The target is the sensory/regulatory protein RpfC from Streptomyces, or possibly one domain of it. Its binding site is a largely helical surface that mixes nonpolar and charged side chains.

Target sequence: MPAPSPAVGPPGSPPTTERALLLVDDHEDNLFALEHVLAPLGRRLLRATSGEQALKTVLRHPVAAVVMDVAMPGIDGLDTLSYLSRLDLTREVPVLLITGTGRDDRLAERAFRMGAAGLLIKPVDPWALRCHVRGLADLCAGTRPTAAGLVPSARNGPRV

The starting design is a minibinder of 89 residues: SEEDKAIYERIVMQLKYQINLIPILIDETDDEEEKEQLRKFRPKLKKYRKRVLGLGAENPDFELYDEIEEYTEKVQEFFRKLIERLMAQ

On the target, Leu55, Leu59, Tyr83, Leu87 and Leu89 provide nonpolar surface, while Glu52, Lys56, Arg60, Asp79, Arg86 and Asp88 provide charge. The binder faces them with helices 1 and 3. Each step makes one replacement in the current lead, the best design so far, and is compared with it. All structures and binding outcomes here are computed, and none has been measured.

## Step 1: Position 83

Q: Binder Ile83, in helix 3, rests against target Leu59 and Leu89. How does Ile83 to Thr alter the way the binder recognises the target?

A: Predicted recognition worsens, and the starting design remains the current lead. The variant has no reliable bound structure. Threonine is smaller and more polar, so in this version of the binder it may cover the leucines too poorly.

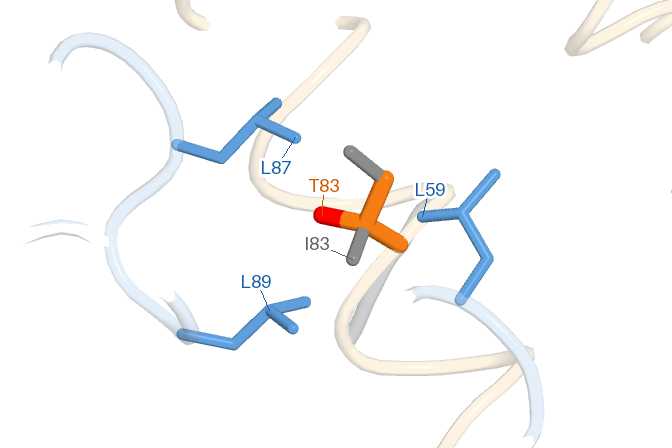
Ile83 to Thr, laid onto the earlier pose, with the old side chain gray, the new one orange, and target Leu59, Leu87 and Leu89 blue. In every panel, a dashed line is a polar contact in that particular model; only those that persist from model to model count as bonds in the text.

## Step 2: Position 16

Q: Binder Lys16, in helix 1, forms a salt bridge with target Asp79. Will Lys16 to Arg let the binder engage the target more strongly?

A: No, less strongly, by prediction, so lysine stays. The variant's placement is uncertain. Arginine keeps the positive charge, which suggests that side-chain shape or reach also matters.

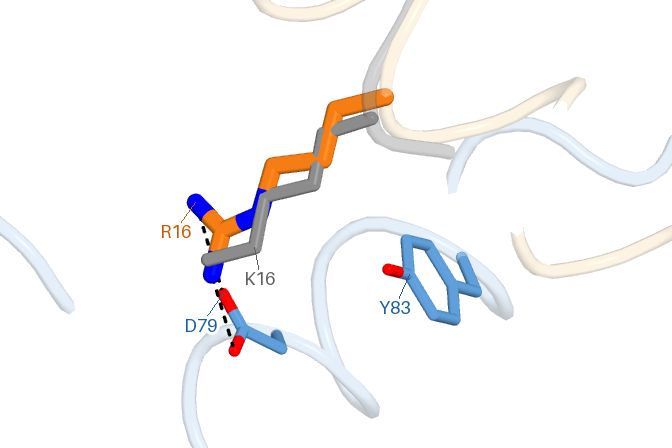
Lys16 to Arg beside target Asp79 and Tyr83.

## Step 3: Position 76

Q: Binder Gln76, in helix 3, only grazes target Arg86. Could Gln76 to Tyr give the binder a tighter hold on the target?

A: No, a looser hold is predicted, and glutamine is kept. No dependable complex emerges. A rigid aromatic ring may fit this polar edge less well than a flexible amide.

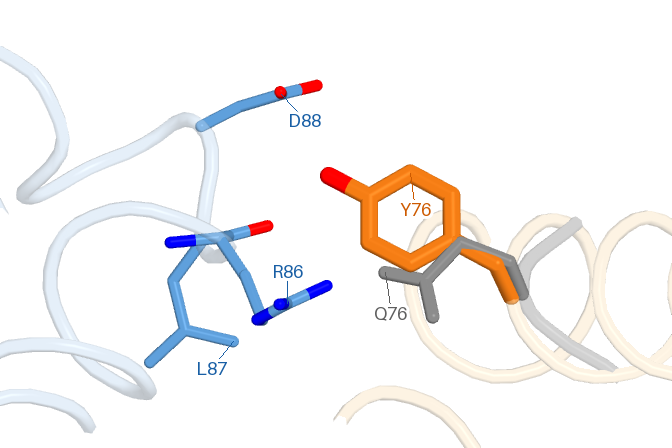
Gln76 to Tyr, laid onto the earlier pose, near target Arg86, Leu87 and Asp88.

## Step 4: Position 87

Q: Binder Met87, near the end of helix 3, lies against target Leu59 and Leu89. Would Met87 to Ile be a step backward for this binder?

A: Yes, predicted binding worsens, so methionine stays. The new contacts cannot be assigned with confidence. Isoleucine is also nonpolar, but its shorter, branched chain may lack the necessary reach.

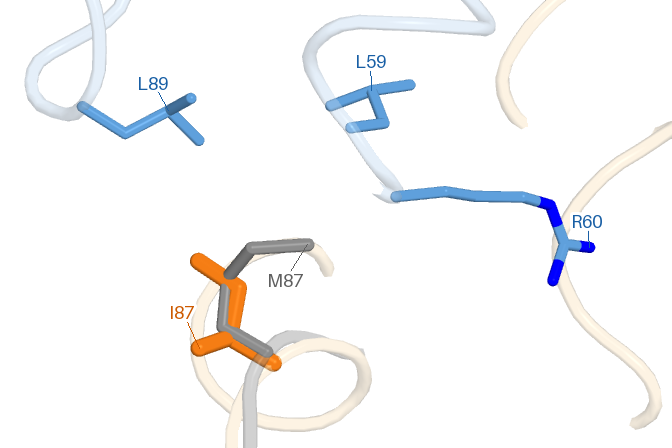
Met87 to Ile, laid onto the earlier pose, near target Leu59, Arg60 and Leu89.

## Step 5: Position 20

Q: Binder Asn20, in helix 1, sits against target Tyr83 and hydrogen-bonds to it. Answer with up, down, or flat: how does the Asn20 to Trp variant affect binding?

A: Roughly flat, as computed, and the current lead stands. Tryptophan spreads across target Gly51, Glu52, Leu55, Ile75 and Tyr83, while binder Leu21 and Ile83 gain contact with target Leu87. However, the hydrogen bond disappears, along with binder Lys16's salt bridge to target Asp79 and binder Asp27's packing against target Lys56. The gains and losses plausibly cancel.

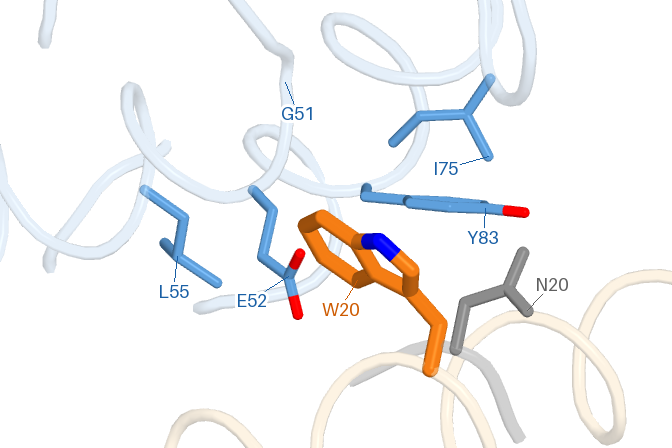
Asn20 to Trp among target Gly51, Glu52, Leu55, Ile75 and Tyr83.

## Step 6: Position 25

Q: Binder Leu25, in helix 1, just brushes target Leu59. How does Leu25 to Val alter the way the binder recognises the target?

A: Recognition is predicted to worsen, so leucine stays. No clear binding arrangement results. Valine is shorter and less favorable in a helix, and either property could be responsible.

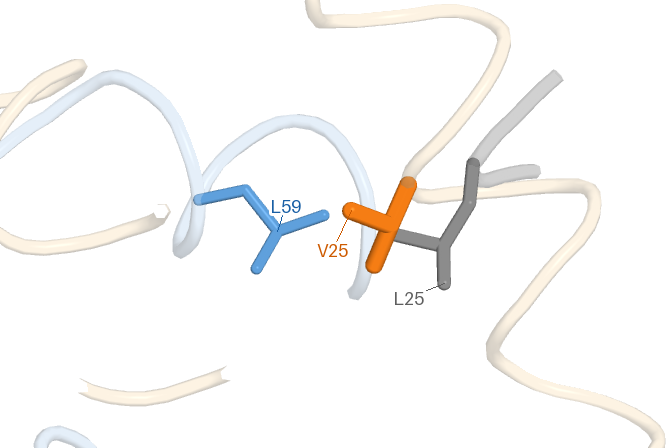
Leu25 to Val beside target Leu59.

## Step 7: Position 17

Q: Binder Tyr17, in helix 1, presses against target Tyr83 and Arg86. Will Tyr17 to Arg let the binder engage the target more strongly?

A: No, weaker engagement is expected, and tyrosine is kept. The variant cannot be placed reliably. It gives up an aromatic ring and brings a positive charge near target Arg86, and both changes may hurt.

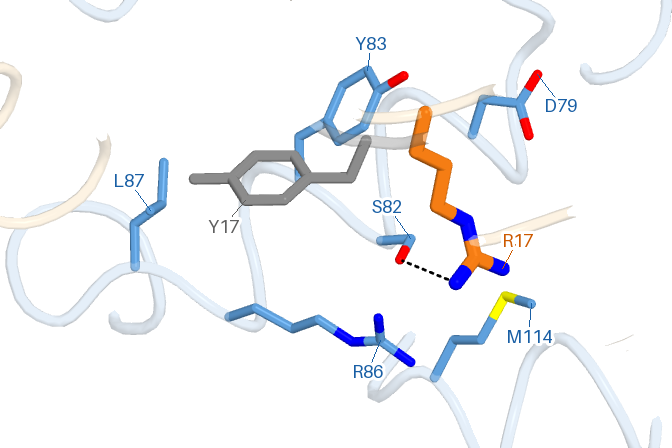
Tyr17 to Arg with target residues including Asp79, Tyr83 and Arg86.

## Step 8: Position 28

Q: Binder Glu28, in helix 1, leans on target Lys56 and forms a salt bridge with target Arg60. Could Glu28 to Asp give the binder a tighter hold on the target?

A: No, the modelled hold is looser, so glutamate stays. The bound geometry is unresolved. Aspartate has the same charge but is one carbon shorter, and may not reach those basic partners.

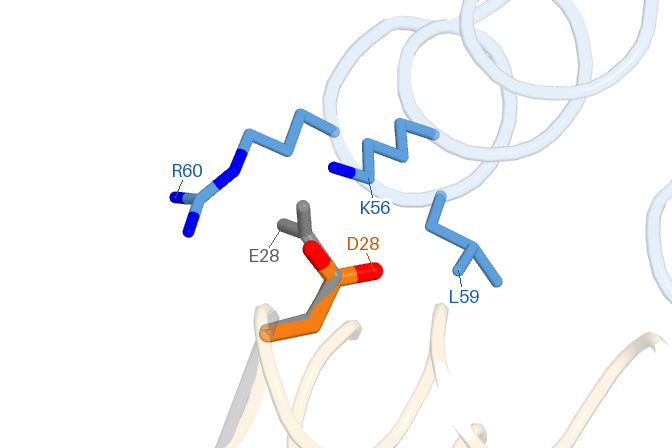
Glu28 to Asp, laid onto the earlier pose, near target Lys56, Leu59 and Arg60.

## Step 9: Position 21

Q: Binder Leu21, in helix 1, makes only glancing contact with target Leu87. Would Leu21 to Gln be a step backward for this binder?

A: Yes, computed binding worsens, and the replacement is dropped. No trustworthy complex is obtained. A polar amide probably suits these leucine-rich surroundings poorly, since burying it without hydrogen-bond partners is costly.

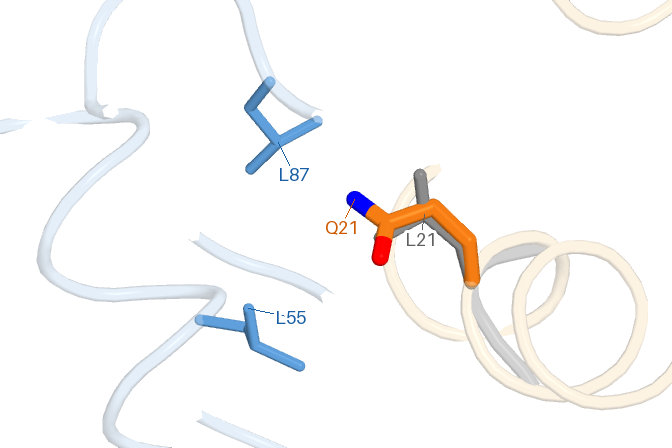
Leu21 to Gln, laid onto the earlier pose, near target Leu55 and Leu87.

## Step 10: Position 21

Q: Binder Leu21 still scarcely reaches target Leu87. Answer with up, down, or flat: how does the Leu21 to Met variant affect binding?

A: Up, by a large predicted margin, and this variant becomes the current lead. Met21 settles against target Leu55 and Leu87. Its flexible, unbranched chain probably reaches surface that leucine cannot. Glutamine has similar length, so the benefit seems to require nonpolar character as well as reach.

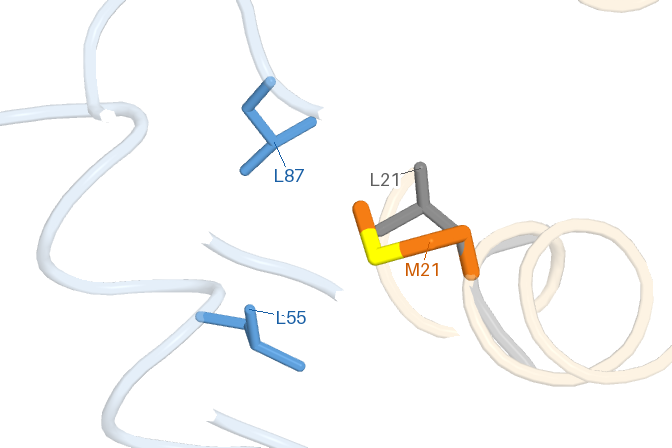
Leu21 to Met beside target Leu55 and Leu87.

## Step 11: Position 27

Q: Binder Asp27, in helix 1, lies against target Lys56 and forms a salt bridge with it. How does Asp27 to Leu alter the way the binder recognises the target?

A: Modelled recognition worsens, so aspartate stays. Leucine hardly meets target Lys56. Binder Arg80 gains packing against target Asp88, but this apparently cannot repay the lost charge pair.

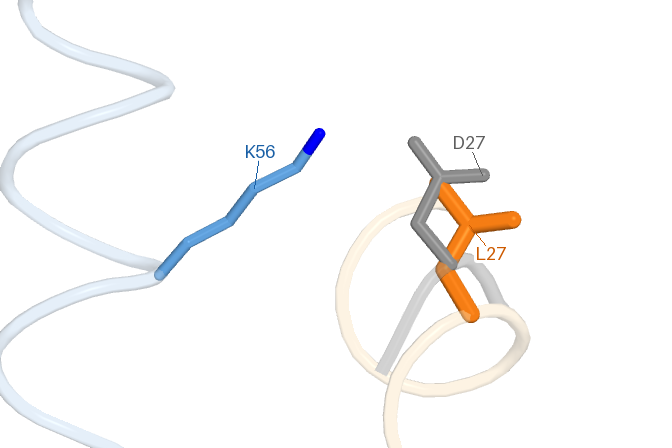
Asp27 to Leu beside target Lys56.

## Step 12: Position 13

Q: Binder Met13, in helix 1, skims target Ser82 and Arg86. Will Met13 to Asn let the binder engage the target more strongly?

A: Yes, more strongly, by prediction, and Asn13 joins Met21 in the current lead. Asparagine only brushes target Arg86, and binder Met21 loses its packing against target Leu55, so the contacts do not explain the gain. A small polar residue may simply suit this rim better.

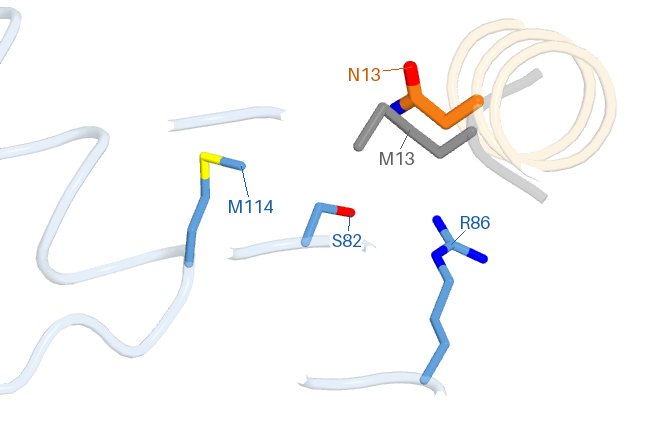
Met13 to Asn near target Ser82, Arg86 and Met114.

## Step 13: Position 24

Q: Binder Ile24, in helix 1, nestles among target Glu52, Leu55 and Lys56. Could Ile24 to Ala give the binder a tighter hold on the target?

A: No, a far looser hold is predicted, and isoleucine is kept. The variant finds no convincing position on the target. Alanine's lone methyl group probably leaves a gap over the leucine and the carbon stems of its charged neighbors.

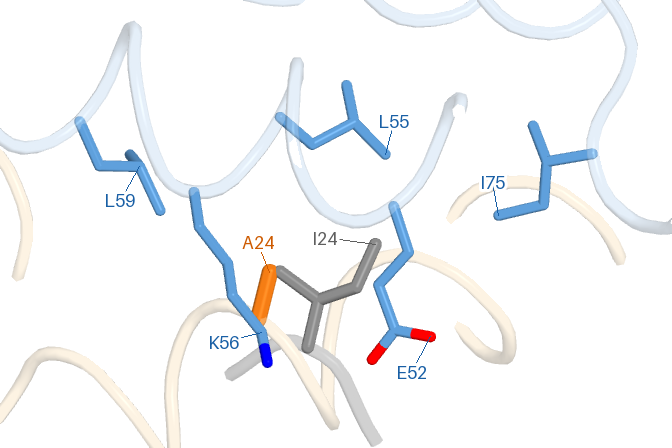
Ile24 to Ala with target residues including Glu52, Leu55 and Lys56.

## Step 14: Position 17

Q: Binder Tyr17 rests on target Tyr83 and Arg86. Would Tyr17 to Gln be a step backward for this binder?

A: Yes, predicted binding worsens greatly, so tyrosine stays. The bound arrangement is too uncertain to interpret. Neutral glutamine and charged arginine both fare poorly here, which points to the missing ring as the likely shared cause.

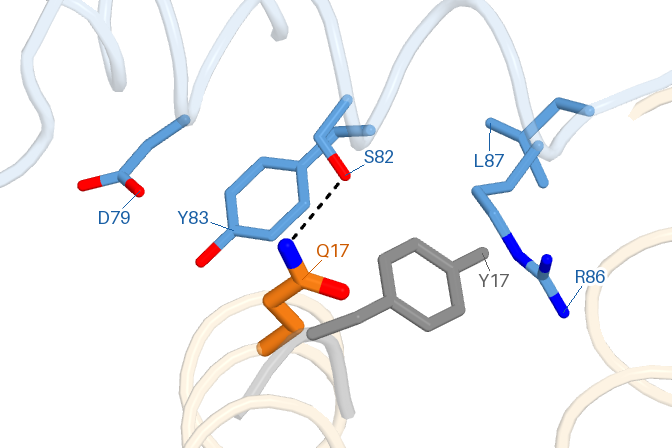
Tyr17 to Gln with target residues including Tyr83, Arg86 and Leu87.

## Step 15: Position 83

Q: In the current lead, which carries Met21 and Asn13, binder Ile83 sits against target Leu59. Answer with up, down, or flat: how does the Ile83 to Thr variant affect binding?

A: Up, as computed, and Thr83 enters the current lead. Threonine contacts target Leu59 and Leu89. Binder Tyr17 gains packing with target Leu87, and binder Met21 with target Leu55 and Leu87, while binder Met87 leaves target Leu59. The same replacement is unfavorable in step 1, so its effect depends on the rest of the binder. Perhaps the smaller side chain lets the revised helix 1 seat more closely.

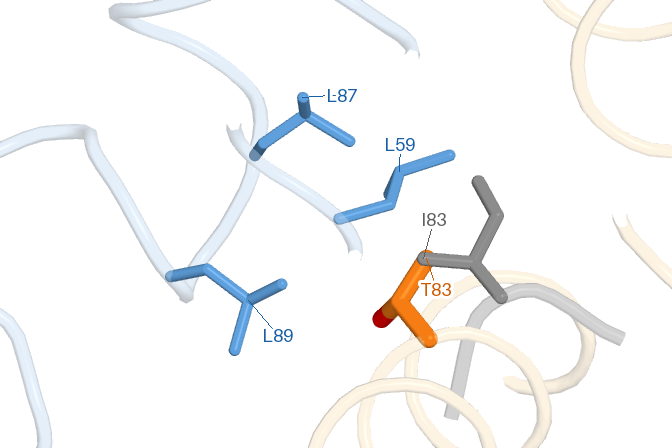
Ile83 to Thr beside target Leu59, Leu87 and Leu89.

## Step 16: Position 10

Q: Binder Arg10, in helix 1, lies against Val160 at the end of the target chain. How does Arg10 to Ile alter the way the binder recognises the target?

A: Predicted recognition worsens, so arginine stays. Isoleucine makes no consistent contact with the target, and binder Arg80 loses its packing against target Asp88. The shorter side chain probably cannot span the gap to the target's tail.

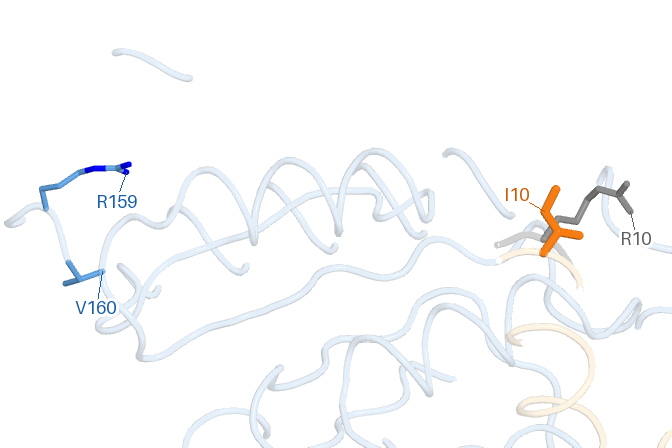
Arg10 to Ile near target Arg159 and Val160.

## Step 17: Position 13

Q: Binder Asn13 lightly touches target Arg86. Will Asn13 to Met let the binder engage the target more strongly?

A: No, far less strongly, by prediction, so asparagine is kept. Methionine only grazes target Ser82, Arg86 and Met114, and binder Leu86 loses its packing against target Leu59. These modest changes do not explain so large a drop, but its direction agrees with step 12.

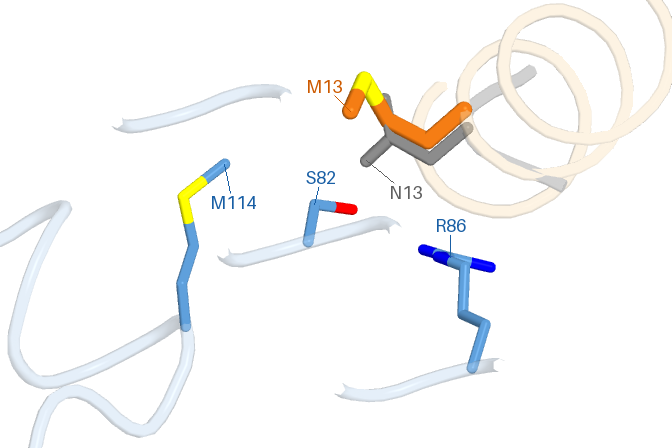
Asn13 to Met near target Ser82, Arg86 and Met114.

## The best design

The best design of the series carries Met13 to Asn, Leu21 to Met and Ile83 to Thr. It is predicted to bind far better than the start, and its interface is modelled with confidence.

Final sequence: SEEDKAIYERIVNQLKYQINMIPILIDETDDEEEKEQLRKFRPKLKKYRKRVLGLGAENPDFELYDEIEEYTEKVQEFFRKLTERLMAQ

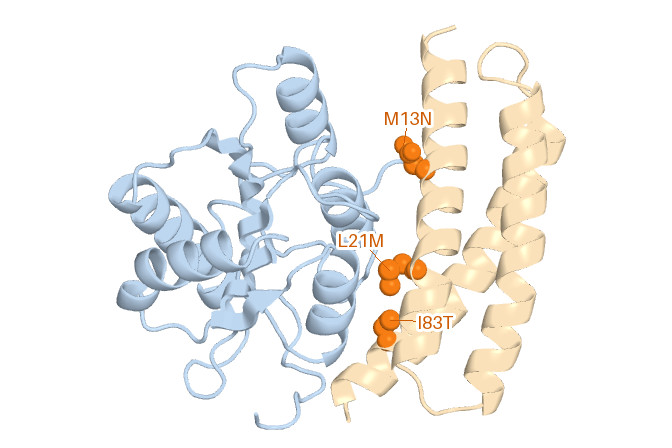
The whole final complex, with the target pale blue, the binder pale orange, and the side chains that differ from the start as orange spheres.

## What this target wants from a binder

The predictions favor a nonpolar center built on binder helix 1. That means an aromatic ring at position 17 against target Tyr83, Arg86 and Leu87, methionine at 21 reaching target Leu55 and Leu87, and a bulky aliphatic residue at 24. Binder Leu25 and Met87 extend the cover to target Leu59 and Leu89, respectively.

Around that center, the predictions favor complementary charges of suitable length: binder Lys16 for target Asp79, binder Asp27 for target Lys56, and binder Glu28 for target Arg60. They also prefer long Arg10, small polar Asn13 and flexible Gln76 on the binder, the last hydrogen-bonding to the backbone of target Arg86 in the final model. Binder Thr83 is favored with Met21 and Asn13 present, but not in the starting design.

The predictions argue against shortening binder positions 24, 25, 28 or 87, removing the ring at 17 or the charge at 27, and placing a polar amide at 21 or methionine at 13. Extra bulk at 20 brings no clear predicted gain when it comes at the cost of polar contacts.